Side-chain replacements in a minibinder against a flavin reductase-like domain

The target is a flavin reductase-like domain-containing protein.

Target sequence: MNTREWSTVTDTAAQTETTDRFKNAFRLHPAGVALVSGVAPDGPVGLTLSSVASVSAEPPVLSFSVTRATGSAGGILSAPSFVVHFLTSGQREVAEAFARTGAPRFTDEQGWETLPTGEPYLPSAAVALRCVAREVHPVGPSNLILADVLEVLPGADGAAPLLYQDRRFLSWDSVVEL

Starting binder sequence: DYEFAKKYRKRLREIFEKIKEARNKDPEEWRRLKEEYQKVREEFIAELNKHGLPPSFLYGYGAAGGLGLFSYYQ

Every structure and every effect on binding described here comes from computation, and none has been measured.

The first design makes the replacement S71→A in the starting binder, which serves as the template until a better design succeeds it. S71 lies in a loop and has no stable contact with the target. The S71→A variant shows essentially unchanged predicted binding. The binder shifts position, but alanine finds no partner either, suggesting that the serine hydroxyl contributes little. The template is kept.

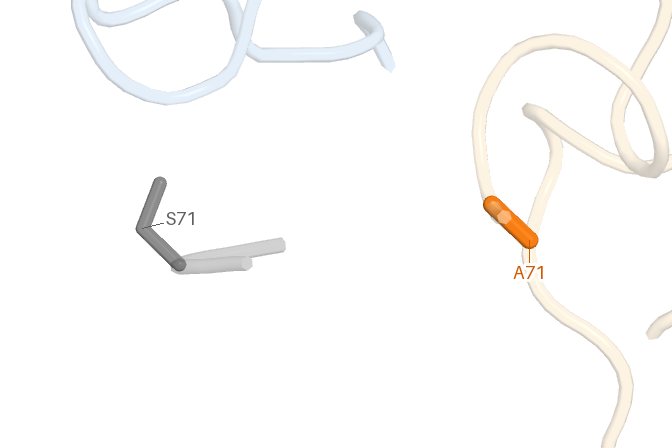
Binder S71→A, with the old binder overlaid on the new pose, the old side chain gray and the new one orange; target residues, blue in close-ups, are too distant to appear. Each close-up shows one of several predicted models, with close polar atoms joined by dashes; the text follows the consensus of the predictions, so the two can differ.

F16→S alters helix 1 of the binder, where the phenyl ring rests against target A40, P41, G75, S78 and A79. With this replacement, the modelled association seems to deteriorate. The variant cannot be placed reliably on the target, probably because a small polar side chain leaves this largely nonpolar patch uncovered. F16 stays.

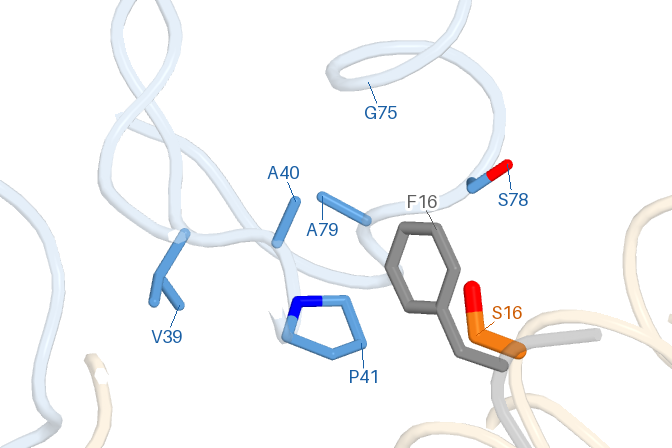
Binder F16→S beside target V39, A40, P41, G75, S78 and A79.

L67→F puts an aromatic ring at a binder loop position that has no persistent target contact. The replacement makes for a binder predicted to be about as good as the template. The pose moves, yet the ring gains no lasting contact, and the change is not carried forward.

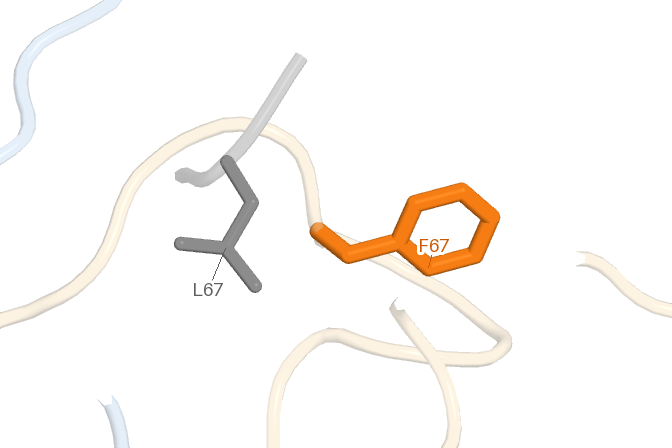
Binder L67→F, with the old binder overlaid on the new pose and no target residue near enough to draw.

Y72→F removes the hydroxyl from a binder loop tyrosine that also lacks a regular partner. The variant shows much the same computed binding. Phenylalanine engages the target no more than tyrosine does, so the hydroxyl appears dispensable, and the template remains.

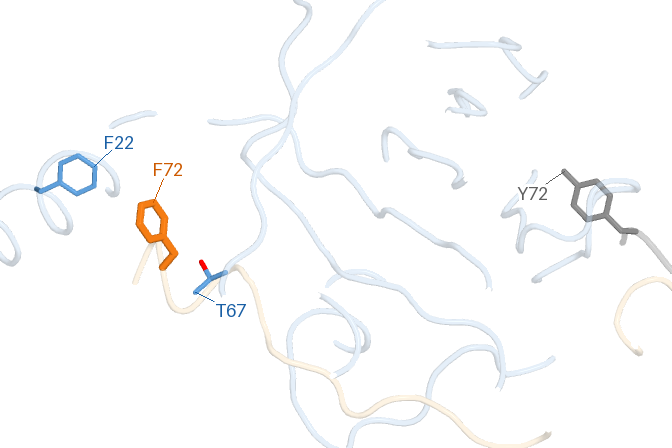
Binder Y72→F with target F22 and T67, the old binder overlaid on the new pose.

The next design combines F16→L, P55→S and L67→I. In the template, F16 covers the target patch around P41 and S78, P55 in helix 3 grazes target T114 and L115, and L67 has no stable contact. With these replacements, the predicted association seems to weaken, and none is kept. No dependable pose emerges. Loss of the ring at position 16 is a plausible cause, given the serine result, but the other two changes may contribute.

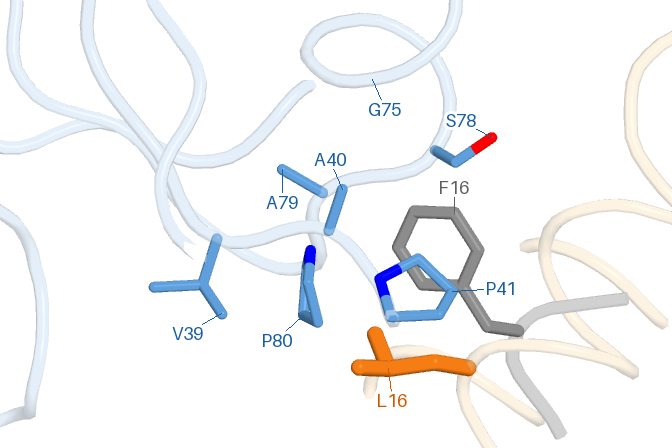
Binder F16→L beside target V39, A40, P41, G75, S78, A79 and P80.

P27→R in helix 2 and F70→K in the C-terminal loop add positive charge at two binder positions that make no consistent target contact. Against the target, the pair makes for a better binder in the prediction. In a shifted pose, binder R27 lies along target E135 and forms a salt bridge with it, while K70 remains free and binder K20 loses contact with target S78. The new charge pair is the most visible explanation, although neither replacement is tested alone. This design becomes the template.

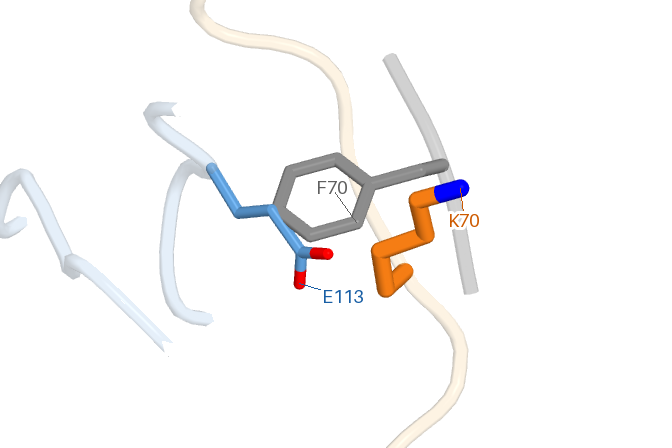
Binder F70→K with target E113, the old binder overlaid on the new pose.

R13→Y, F16→L and Y59→K are then made together. In helix 1, binder R13 contacts target P41 and forms a salt bridge with D42, while binder F16 meets target A40, P41, S78 and A79. Binder Y59, in helix 3, lies against target V39, G43 and P44 and hydrogen-bonds to the backbone of G118. The variant shows far poorer predicted binding and is discarded. Its placement is uncertain, perhaps because a charge pair and two aromatic rings are withdrawn at once from the same target loop.

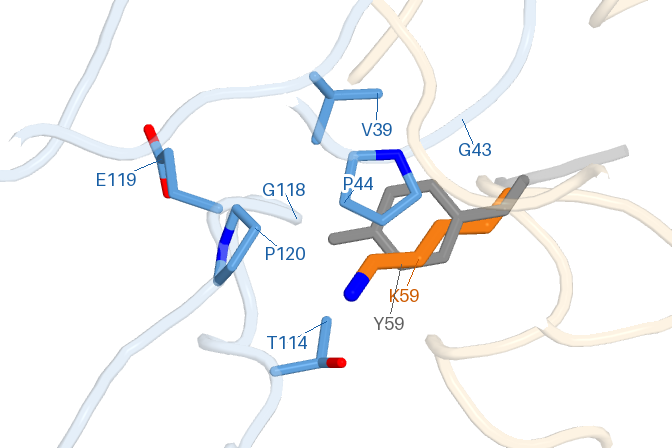
Binder Y59→K near target V39, G43, P44 and G118, the variant overlaid on the earlier design's pose.

Q38→I changes a glutamine in binder helix 2 that only brushes target P80 and V132. With this single replacement, the modelled association seems to improve greatly. I38 sits against the ring of target P80. A branched hydrocarbon probably suits that nonpolar surface better than a flexible amide, which is costly to bury without a hydrogen-bond partner. The design is adopted as the template.

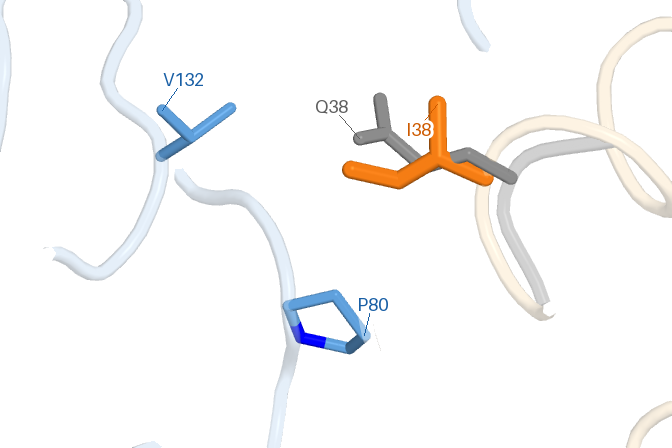
Binder Q38→I beside target P80 and V132.

Another design joins K34→Q and R41→T in helix 2 with L67→M in the loop. Binder K34 contacts target P80 and hydrogen-bonds to the A133 backbone. Binder R41 forms a salt bridge with target E119 and hydrogen bonds to S81 and the T117 backbone, while binder L67 now reaches target P44. Together the replacements make for a stronger predicted binder, which becomes the template. Q34 retains only the P80 contact and T41 just skims target T117, but M67 extends across target P44, F106 and P120. Binder Y37 gains target V39 and P41, whereas binder F16 loses target A79 and binder Y59 loses target V39. Broader nonpolar contact may outweigh the lost polar bonds, though the gain cannot be assigned to one replacement.

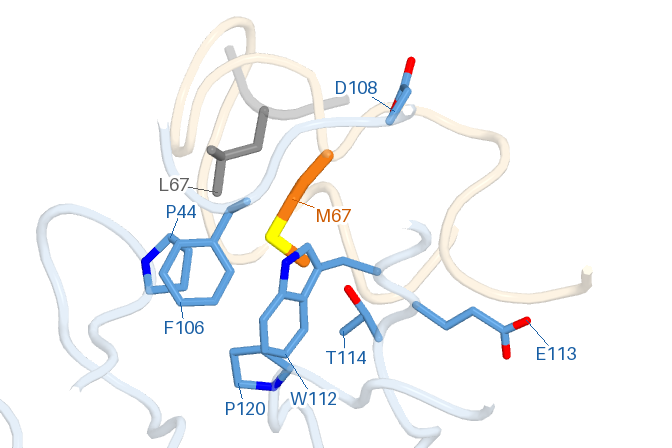
Binder L67→M among target residues including P44, F106, W112 and P120.

K20→L, Q34→M and Y72→W make three binder positions more hydrophobic. K20, in helix 1, contacts target S78, Q34 contacts target P80, and Y72 lightly meets target E113 and T114. The variant shows poorer computed binding and is set aside. The pose shifts, with L20 scarcely reaching S78, M34 staying on P80 and W72 settling against target G43. Binder I19 and I38 also gain target S78 and V132, respectively, so the contacts do not readily explain the decline.

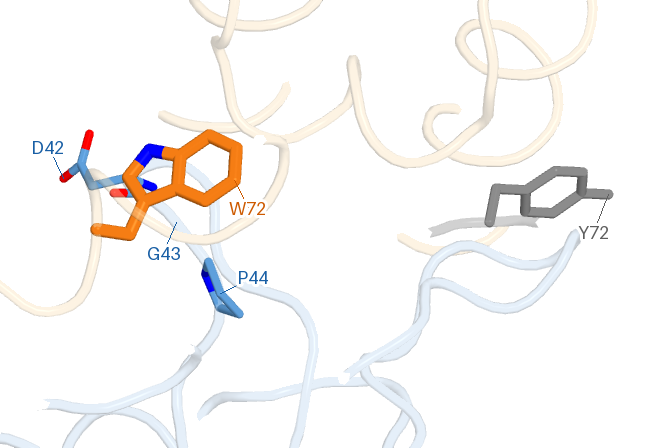
Binder Y72→W with target D42, G43 and P44, the old binder overlaid on the new pose.

F16→Y is next combined with Q34→R and Q74→H. In the template, F16 lies against target A40, P41 and S78, Q34 meets target P80, and the terminal Q74 has no fixed partner. With these replacements, the predicted association seems to deteriorate, so the template stands. Y16 keeps the same neighbours, R34 adds contact with target A133 and a hydrogen bond to its backbone, and H74 stays free. Binder P55 gains target T114, while binder R27 loses its close fit against target E135. The cause is unclear, but restoring the A133 hydrogen bond evidently does not ensure a gain.

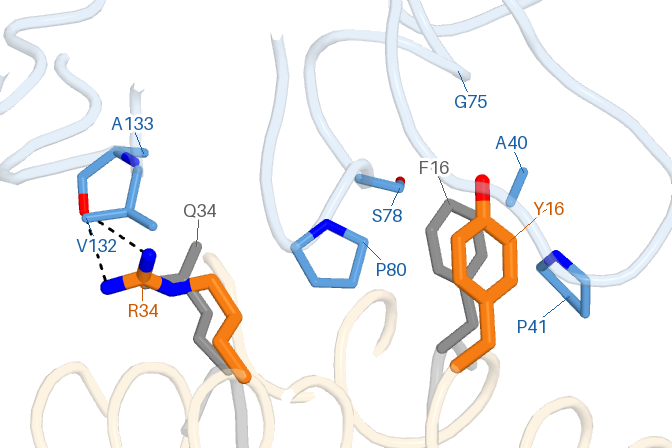
Binder F16→Y and Q34→R among target residues including A40, P41, S78, P80 and A133.

F16→W enlarges the ring facing target A40, P41 and S78, and the accompanying N24→Y changes a binder loop residue that contacts target P138. The pair makes for an essentially unchanged binder in the model. W16 additionally reaches target G75 and A79, Y24 keeps P138 and hydrogen-bonds to target N143, and binder P55 gains target T114. The patch appears to accept a larger aromatic group, but the extra contacts bring no net advantage and neither replacement is retained.

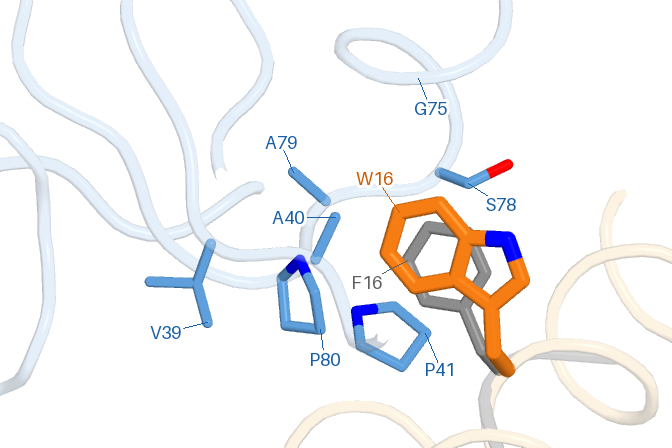
Binder F16→W beside target V39, A40, P41, G75, S78, A79 and P80.

S56→A in helix 3 and G66→R in the following loop alter two binder residues at the edge of the interface. S56 grazes target T114, and G66 grazes target F106 and D108. The variant shows about the same predicted binding. A56 remains marginal at T114, and R66 makes only glancing contact with target R105, F106 and T107. Neither seems to bury enough surface to matter, and the template is unchanged.

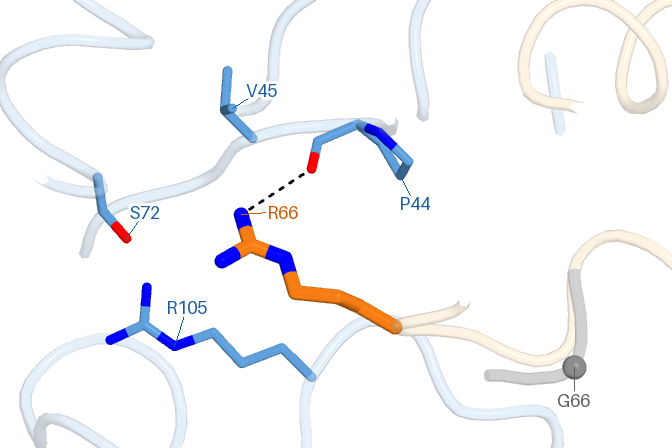
Binder G66→R with target P44, V45, S72 and R105, the old binder overlaid on the new pose.

G66→R is also made alone, replacing the glycine that brushes target F106 and D108. With this replacement, the computed association seems to hold. The arginine finds no lasting partner and is not adopted. Binder R27 loses its contact and salt bridge with target E135 without an evident penalty, which suggests that this charge pair is not essential in the present template.

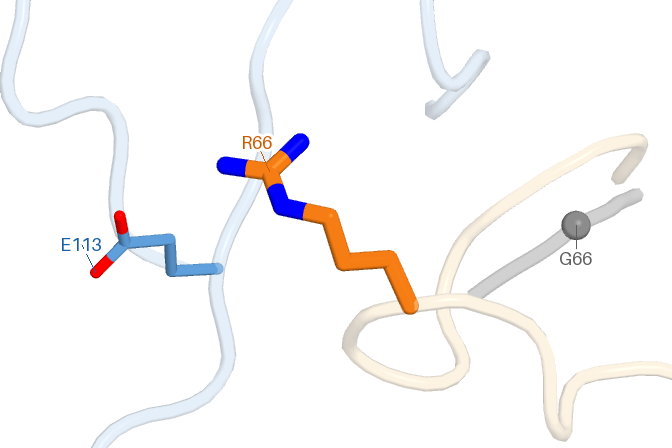
Binder G66→R with target E113, the old binder overlaid on the new pose.

S71→A recurs in the current template, where the loop serine still lacks a stable contact. It makes for a binder of similar predicted strength. The pose shifts so that A71 just reaches target S72, binder P55 meets target T114 and binder M67 meets target D42. These additions appear to count for little, and binder S71 is kept.

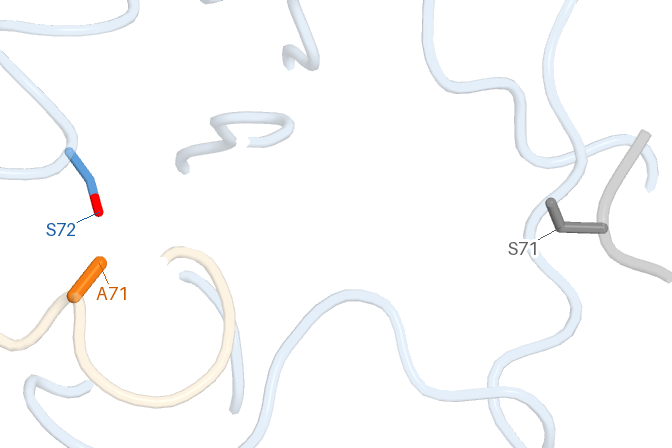
Binder S71→A with target S72, the old binder overlaid on the new pose.

I38→L moves the branch point of the helix 2 side chain that sits against target P80. The I38→L variant shows comparable modelled binding. Leucine preserves that contact and adds target S81, suggesting that an aliphatic group of this size matters more than its exact shape. The template retains I38.

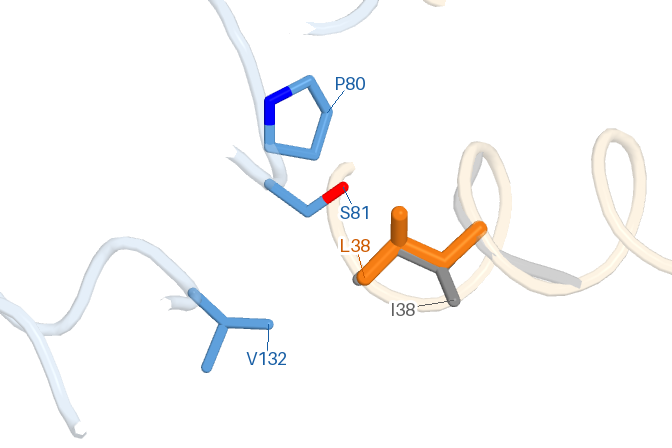
Binder I38→L beside target P80, S81 and V132.

Y59→V shortens the helix 3 residue that covers target G43 and P44 and hydrogen-bonds to the G118 backbone. With valine here, the predicted association seems to weaken. Only the G43 contact survives, and binder R27 and Y37 lose close contact with target E135 and V39, respectively. Valine has neither the reach nor the hydroxyl that probably lets tyrosine link two target loops. Y59 stays.

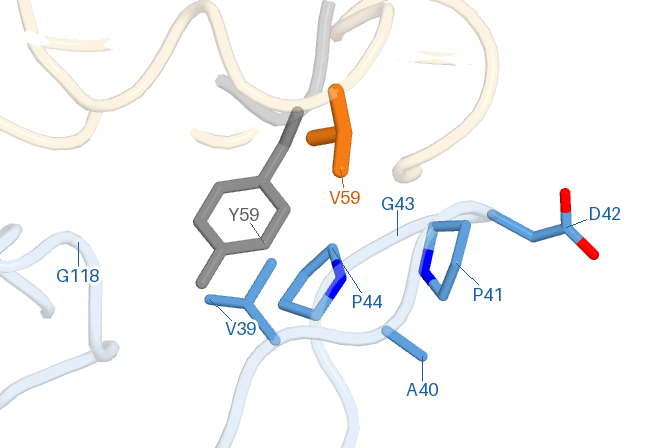
Binder Y59→V among target residues including V39, G43, P44 and G118.

F16→S, G66→F and S71→N are made in one design. Binder F16 rests on target A40, P41 and S78, G66 lightly meets target F106 and D108, and S71 is unengaged. The combination makes for a worse binder by computation and is not kept. S16 holds only P41, F66 lies against target P44 and F106, N71 remains free, and binder Y37 loses target V39. The new loop contacts apparently fail to offset the missing ring at position 16, in line with the earlier result for F16→S alone.

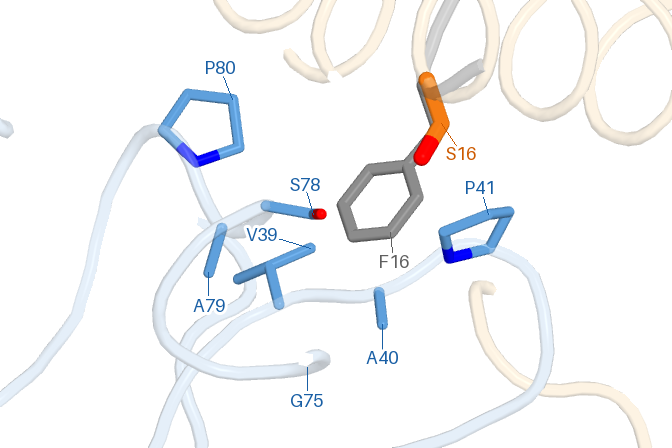
Binder F16→S with target V39, A40, P41, G75, S78, A79 and P80.

The best design overall is the template carrying P27→R, K34→Q, Q38→I, R41→T, L67→M and F70→K. It is predicted to bind far better than the starting binder, and its interface is modelled with confidence.

Final binder sequence: DYEFAKKYRKRLREIFEKIKEARNKDREEWRRLQEEYIKVTEEFIAELNKHGLPPSFLYGYGAAGGMGLKSYYQ

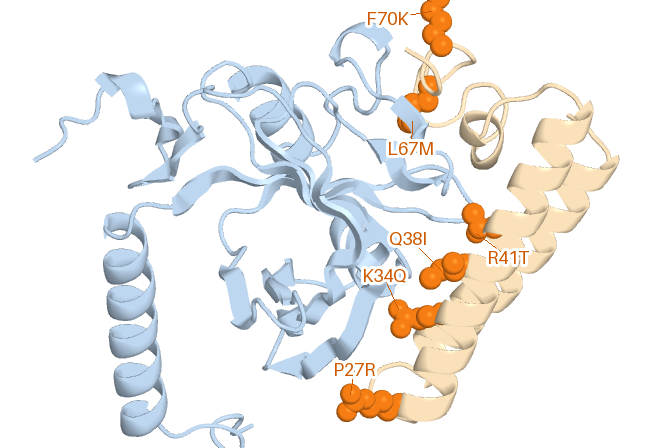
The whole final complex, with the target pale blue, the binder pale orange and the side chains that differ from the start shown as orange spheres.

The predictions favor a binder that covers the target's proline-bearing loops with nonpolar side chains. The clearest case is binder position 38 against target P80, where isoleucine is much better than glutamine and leucine serves about equally well. Position 16 favors an aromatic ring against target A40, P41 and S78: phenylalanine fits and tryptophan appears tolerated, although the design containing tyrosine and two other replacements fares worse. Position 59 favors tyrosine over valine, with its ring on target G43 and P44 and a hydrogen bond to the G118 backbone. Methionine at position 67, spanning target P44, F106 and P120, is favored as part of a set with binder Q34 and T41.

The modelled interface also includes binder W30 along target A133 to V136, binder Y37 against target V39, P41 and P80, and binder R23 hydrogen-bonded to target S78, although none of these is varied. Binder R13 and R27 pair with target D42 and E135, respectively, but their separate contributions are not established.

The changes to avoid are small or non-aromatic side chains at binder positions 16 and 59, since every design containing one is predicted to bind less well. Single replacements at loop positions 66, 71 and 72 offer no computed advantage, and added contacts or hydrogen bonds do not by themselves signal a better design.